The starting design is a nanobody directed at a YCII-related domain-containing protein from Actinomycetes, and it has no settled place on that target: the model cannot position it with any confidence. All structures and binding outcomes described here come from structure prediction, and none has been measured.

The target sequence, which may be one domain of the full protein, is: MATFAVTYTYSDATTAGRDEHRPRHVEFLKSVFEEGLLVKSGPFGPEEAPGALLIIKGENKVEVETLMNRDPFHQNNLIDQREIRQWNIFFGADQN

The starting nanobody is: EVQLVESGGGLVQAGGSLRLSCVASGIELGDNYNAWYRQPPGNERDWVATIYGGKINYADSVKGRFTVSRDNAKNTLYLQMNSLEPEDTATYYCWDDDNFIWGQGTLVTVSS

Structure prediction before any mutation:
Amino acid sequence: MATFAVTYTYSDATTAGRDEHRPRHVEFLKSVFEEGLLVKSGPFGPEEAPGALLIIKGENKVEVETLMNRDPFHQNNLIDQREIRQWNIFFGADQN
Amino acid sequence: EVQLVESGGGLVQAGGSLRLSCVASGIELGDNYNAWYRQPPGNERDWVATIYGGKINYADSVKGRFTVSRDNAKNTLYLQMNSLEPEDTATYYCWDDDNFIWGQGTLVTVSS
């Protein structure tokens, strides 16, 4: 099972929509975490361009895409750009 | 122990005002994503207002009536609610997104 860096870029136009859908988004993330597939996640700080980083385990990029398509932020067109890239950890690797 | 504790709820007449407080312990609110949500009886939790750093956003239904603020010296999030309407009746929760934590809620009842 590989590790993927998923980055979200948000526009200011979707801030209210993201706030509105946040409980569902958090529920989705909790479910992925309980499945053992979400390692870490969080929004970038307020001084950064709006966005988030999610560290996700999966077999391949297509499977991670399919999983992340369930995110209510994605389903409601609240993400300006989503990038999914396999991430090879040299330092700080988790063992499960 | 990490906690958010809301207070200030109660019964108020339509047109009245209340100020809710959410005191954080075990974490520093700082510049975190903090928000107020509300859950009307028998309904889902609805977003009310967000403060994240210097950015503030409100749901359309409360714009101009509600004001969110944060006092980092007191580690407290506030919601000033003016011109209250019966449809504002709900349990109000504060939220810290950085720690994925809800408060216990405080009940606001607005009578006509």

Residues are numbered sequentially along each chain, without an antibody numbering scheme. Each step makes one or two swaps in the template, meaning the best design so far. Swaps are always in the nanobody, and target residues are identified as such.

The first step combines Y52R and G53E in CDR2, and the result is a poorer predicted binder. Opposite charges now sit side by side where there were an aromatic ring and a flexible glycine. Neither version docks reliably, so no contact can account for the decline, and the starting design remains the template.

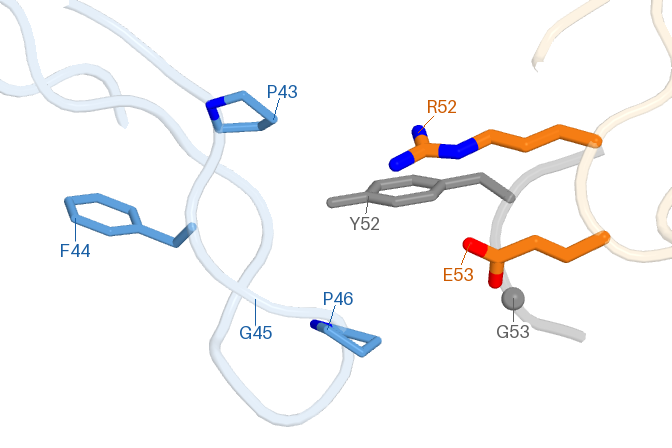
Y52R and G53E near target residues P43 to P46, with old side chains in gray, new ones in orange and the target's residues in blue. These views use one predicted model apiece and draw its polar contacts as dashes; the description keeps to bonds found in a majority of the models.

F100R, in CDR3, is expected to hurt. It trades a hydrophobic ring for a long, positively charged side chain. The ring may be the more useful of the two, but the pose is too uncertain to show why, and F100 stays.

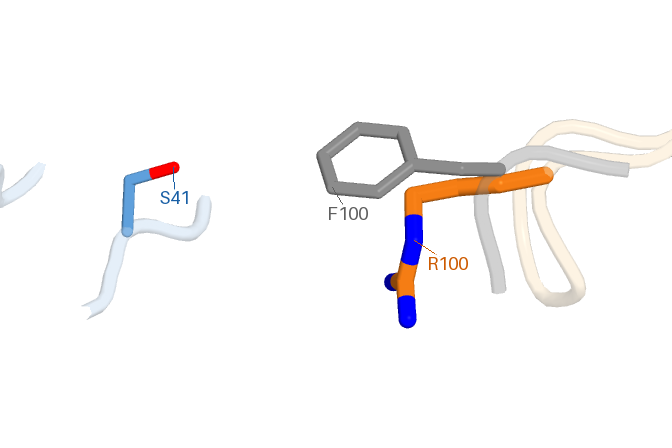
F100R, shown with target S41.

With N57V in CDR2, the nanobody is less likely to bind, by the model. Valine is branched and nonpolar, and lacks the amide through which asparagine can form hydrogen bonds. No partner can be assigned to either residue, and the swap is dropped.

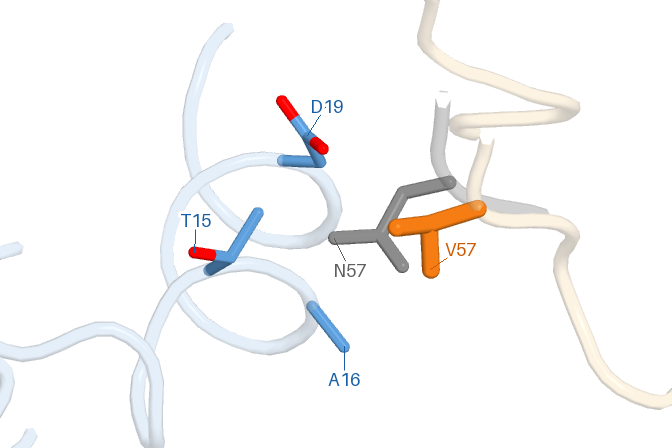
N57V beside target T15, A16 and D19.

Pairing D31N in CDR1 with N57D in CDR2 gives a poorer predicted binder. Together the swaps move a negative charge from one loop to the other, with little change in side-chain size. The docking is still unresolved and does not reveal which swap matters. Neither is kept.

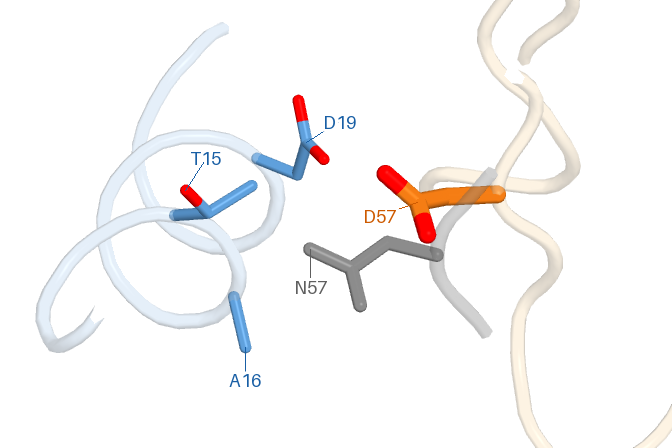
N57D, one swap of the pair, with target T15, A16 and D19.

Y33G, in CDR1, is expected to make little difference. Removing an entire aromatic side chain is a drastic change, but a nanobody without a defined interface may have little to lose. The template retains its tyrosine.

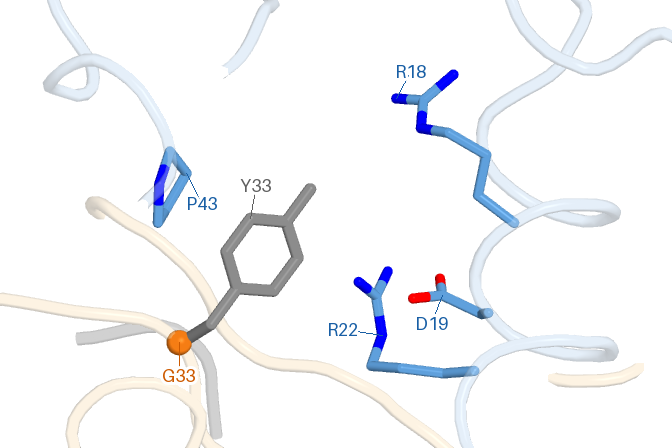
Y33G among target R18, D19, R22 and P43.

The next step, Y52T with G53A, leaves the design less likely to bind, by the model. CDR2 gives up a large ring at one position and some backbone freedom at the next. Its placement on the target is unclear both before and after, and the pair is set aside.

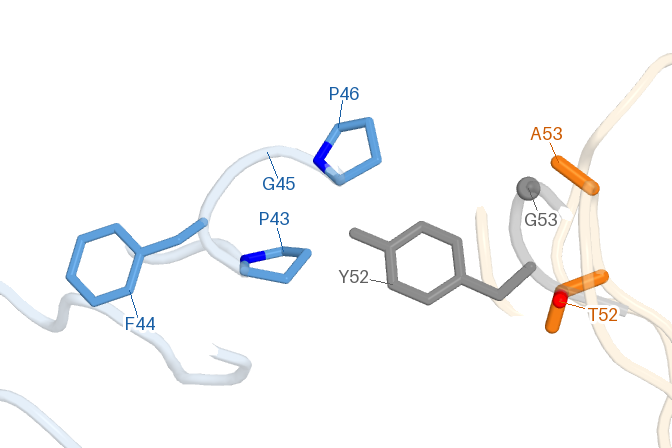
Y52T and G53A with target P43, F44, G45 and P46.

Y33M and G53I together are expected to hurt. They put a flexible hydrophobic chain in CDR1 and a branched one in CDR2. These greasy side chains bring no dependable pose, and the template is unchanged.

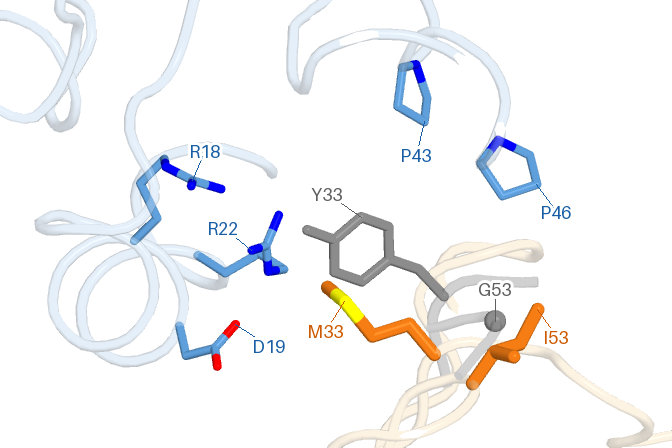
Y33M and G53I, shown with target R18, D19, R22, P43 and P46.

Combining G53S with K55V in CDR2 yields a poorer predicted binder. The loop gains a small hydroxyl group and loses a long, positively charged side chain. There are no trustworthy contacts to distinguish the two effects, and both swaps are discarded.

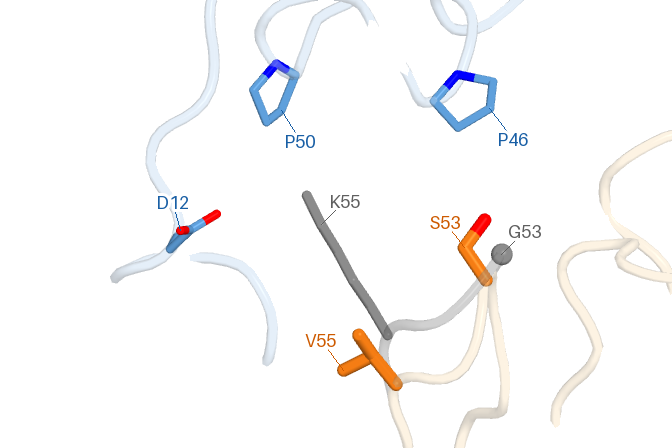
G53S and K55V near target D12, P46 and P50.

Y52M on its own makes binding less likely, by the model, and is not adopted. Methionine is hydrophobic but has no flat ring. Every design so far that removes the ring at position 52 has done worse, which hints at a preference for an aromatic residue, although no settled pose supports the inference.

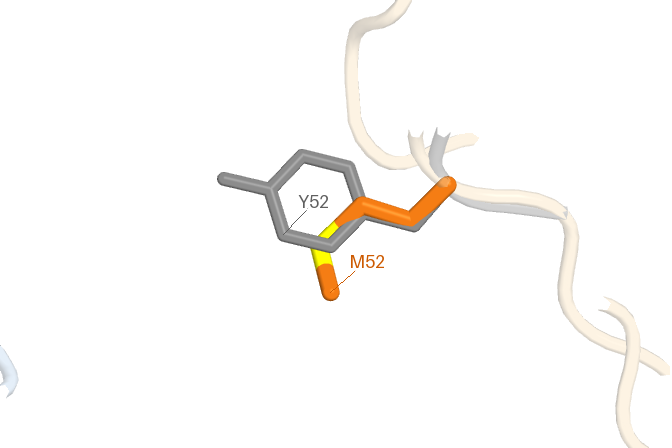
Y52M, with the old binder laid onto the new pose and no target residue close enough to be drawn.

With Y52W and N57Y, the design is about as good a predicted binder as the template. Both swaps add aromatic surface to CDR2, yet the nanobody still finds no definite site. They may each be neutral or may offset one another, and the pair is not carried forward.

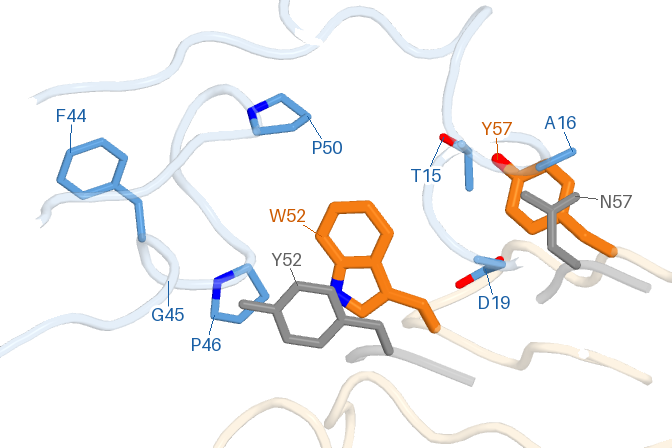
Y52W and N57Y with target T15, A16, D19, F44 to P46 and P50.

Y33F together with G53L is expected neither to help nor to hurt appreciably. The first swap removes a hydroxyl from the CDR1 ring, and the second adds an aliphatic side chain to CDR2. The pose remains uncertain, and the starting design is still the template.

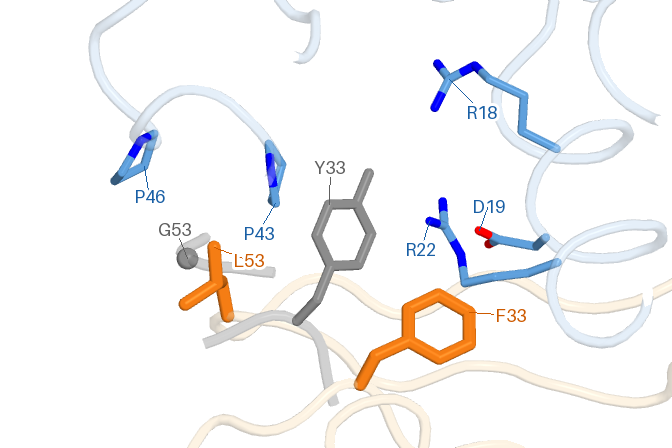
Y33F and G53L alongside target R18, D19, R22, P43 and P46.

G53Y in CDR2, combined with D97A in CDR3, produces a far better predicted binder. The nanobody now takes up a defined position, with Y53 resting against target P46 in a loop and A97 just grazing target V26 in a helix. Aromatic rings stack well on proline, offering a surface that glycine cannot. Alanine, for its part, may spare the interface the cost of holding a carboxylate next to a hydrophobic valine. Both explanations are plausible, and neither swap is tested alone, so the gain belongs to the pair. This design becomes the template.

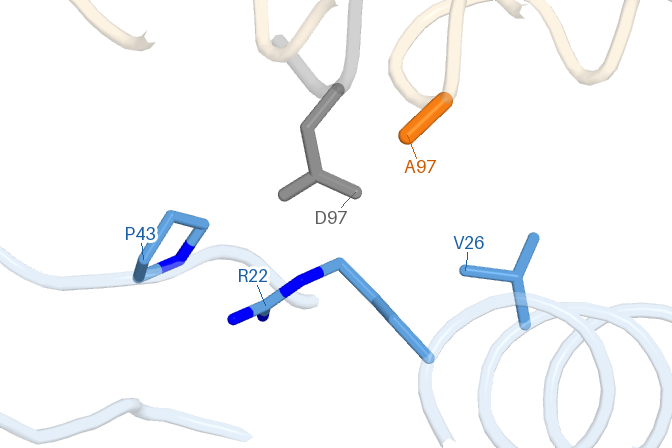
D97A, one swap of the pair, with target R22, V26 and P43.

Y52W, now made alone in the new template, is expected to help. Y52 only brushes target P43 and F44, whereas W52 lies against target P43, G45 and P46. The larger indole probably covers more of this stretch, where prolines and a glycine present a surface suited to a flat ring. The same swap brought no gain alongside N57Y, so its value may depend on an established pose, or it may have been masked by its partner. W52 joins the template.

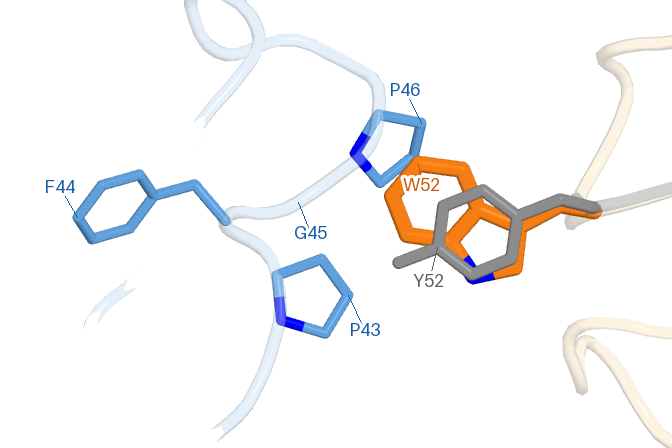
Y52W against target P43, F44, G45 and P46.

D31L, in CDR1, leaves the nanobody about as likely to bind, by the model. Neither aspartate nor leucine makes lasting contact with the target, which is consistent with so large a chemical change passing unnoticed. The template keeps D31.

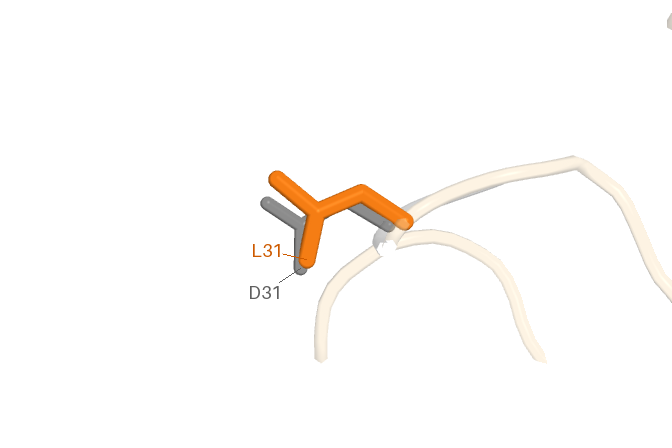
D31L, with no target residue near enough to be drawn.

T50I and Y53F, both in CDR2, are together expected to hurt greatly. In the template, T50 sits against target D19 and forms a hydrogen bond with it. I50 preserves the packing but cannot make the bond, leaving a nonpolar group beside an acid. At position 53, phenylalanine rests on target P46 just as tyrosine does. The lost bond to target D19 is therefore the likelier cause, though a role for the Y53 hydroxyl cannot be excluded. Both swaps are rejected.

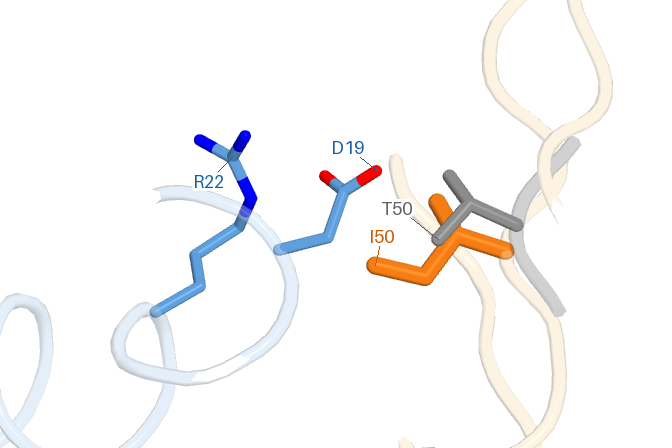
T50I, one swap of the pair, beside target D19 and R22.

Y33Q, in CDR1, gives a much poorer predicted binder. Y33 forms hydrogen bonds with target D19 and R22 and also packs against that arginine. Glutamine keeps both kinds of contact with target R22 but loses the bond to target D19, and it has no ring to lay along the arginine side chain. Either loss may contribute. The contrast with the neutral Y33G suggests that this tyrosine matters once the nanobody has a pose to hold. Y33 is retained.

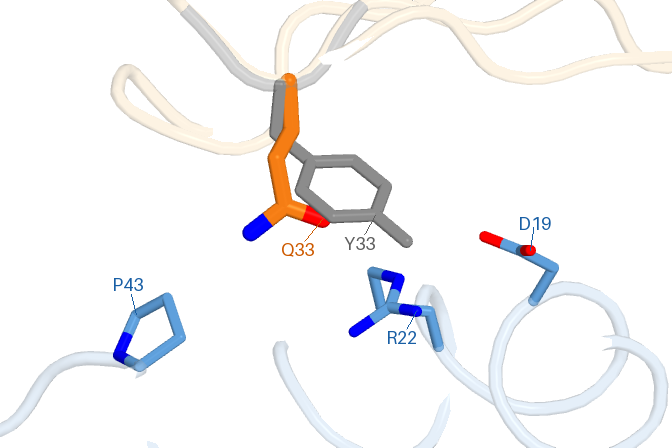
Y33Q with target D19, R22 and P43.

With N32S in CDR1 and D98K in CDR3, the design is more likely to bind, by the model. Neither position touches the target consistently, before or after, and the changes appear elsewhere. Y33 gains packing against target P43 while giving up its hydrogen bond to target R22, and F100 comes to rest on target K30. The swaps may adjust the shapes of the loops, and replacing an acid with a base may suit a target site that includes D19, E20 and E27. The contacts do not settle the cause or apportion it between the swaps. Both enter the template.

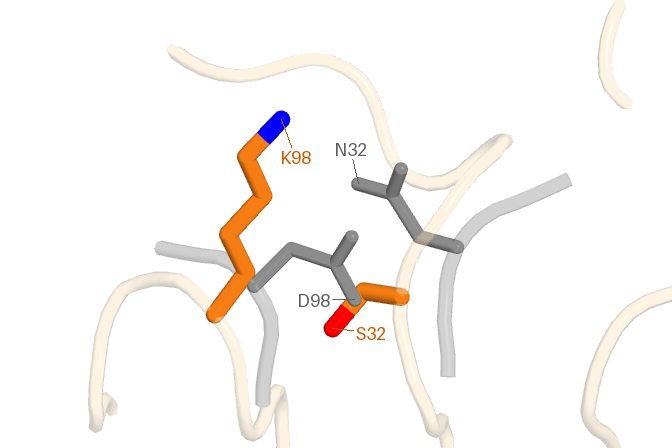
N32S and D98K, with no target residue close enough to be drawn.

A97G and F100I, both in CDR3, are expected to leave binding essentially unchanged. G97 grazes target V26 as alanine does, and I100 lies against target V26, E27 and K30, the same residues that phenylalanine covers. This patch, made of a valine and the aliphatic parts of two charged side chains, seems to accept either a ring or a branched hydrophobic group. The template stays as it is.

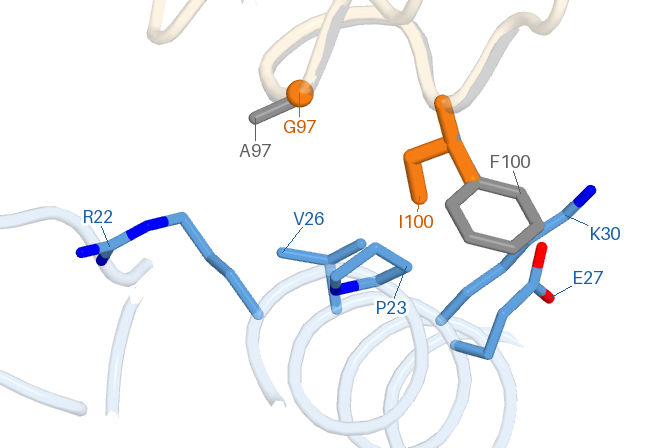
A97G and F100I beside target R22, P23, V26, E27 and K30.

The best design overall carries N32S, Y52W, G53Y, D97A and D98K. It is a far better predicted binder than the starting nanobody, and its interface is modelled with confidence.

Its sequence is: EVQLVESGGGLVQAGGSLRLSCVASGIELGDSYNAWYRQPPGNERDWVATIWYGKINYADSVKGRFTVSRDNAKNTLYLQMNSLEPEDTATYYCWDAKNFIWGQGTLVTVSS

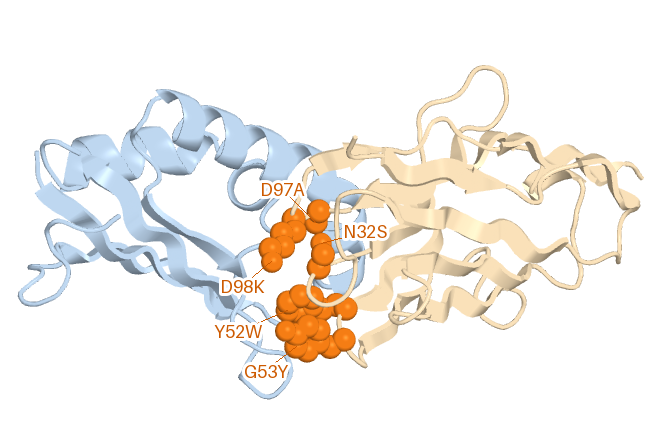
The whole final complex, with the target in pale blue, the nanobody in pale orange and the side chains that differ from the start as orange spheres.

The predictions favor a binder that spans two neighbouring features of this target. One is the proline-rich stretch from target P43 to P46, which suits broad aromatic side chains. In the final model, nanobody W52 lies on target P43 and Y53 on target P46, while K55 packs on the latter proline and forms a hydrogen bond with its backbone. Tryptophan is preferred to tyrosine at nanobody position 52 once the pose is established. Nanobody Y33 links this stretch to the second feature by packing on both target P43 and R22.

That second feature is the helical surface from target A16 to K30, which calls for large hydrophobic side chains around a few polar contacts. Target D19 takes a hydrogen bond from nanobody T50 and another, at its backbone, from framework Y37. Framework W47 covers target A16, D19 and E20, while Y37 and framework W102 meet target P23. From CDR3, W95 lies across target R22, P23 and V26, and F100 covers target V26, E27 and K30. The importance of the tryptophans on this surface and of Y37 is inferred from contacts alone, since none is swapped.

On the nanobody, the predictions favor keeping a hydrogen-bond donor at position 50, tyrosine at 33, aromatic rings at 52 and 53, a small uncharged residue at 97 and a sizeable hydrophobic one at 100. They also favor S32 and K98 as a pair, for reasons that remain indirect. The changes to avoid are those that strip a polar partner from target D19 or trade away the rings at 33 and 52, along with arginine at 100, though the evidence against that arginine and against losing the ring at 52 comes only from designs without a settled pose.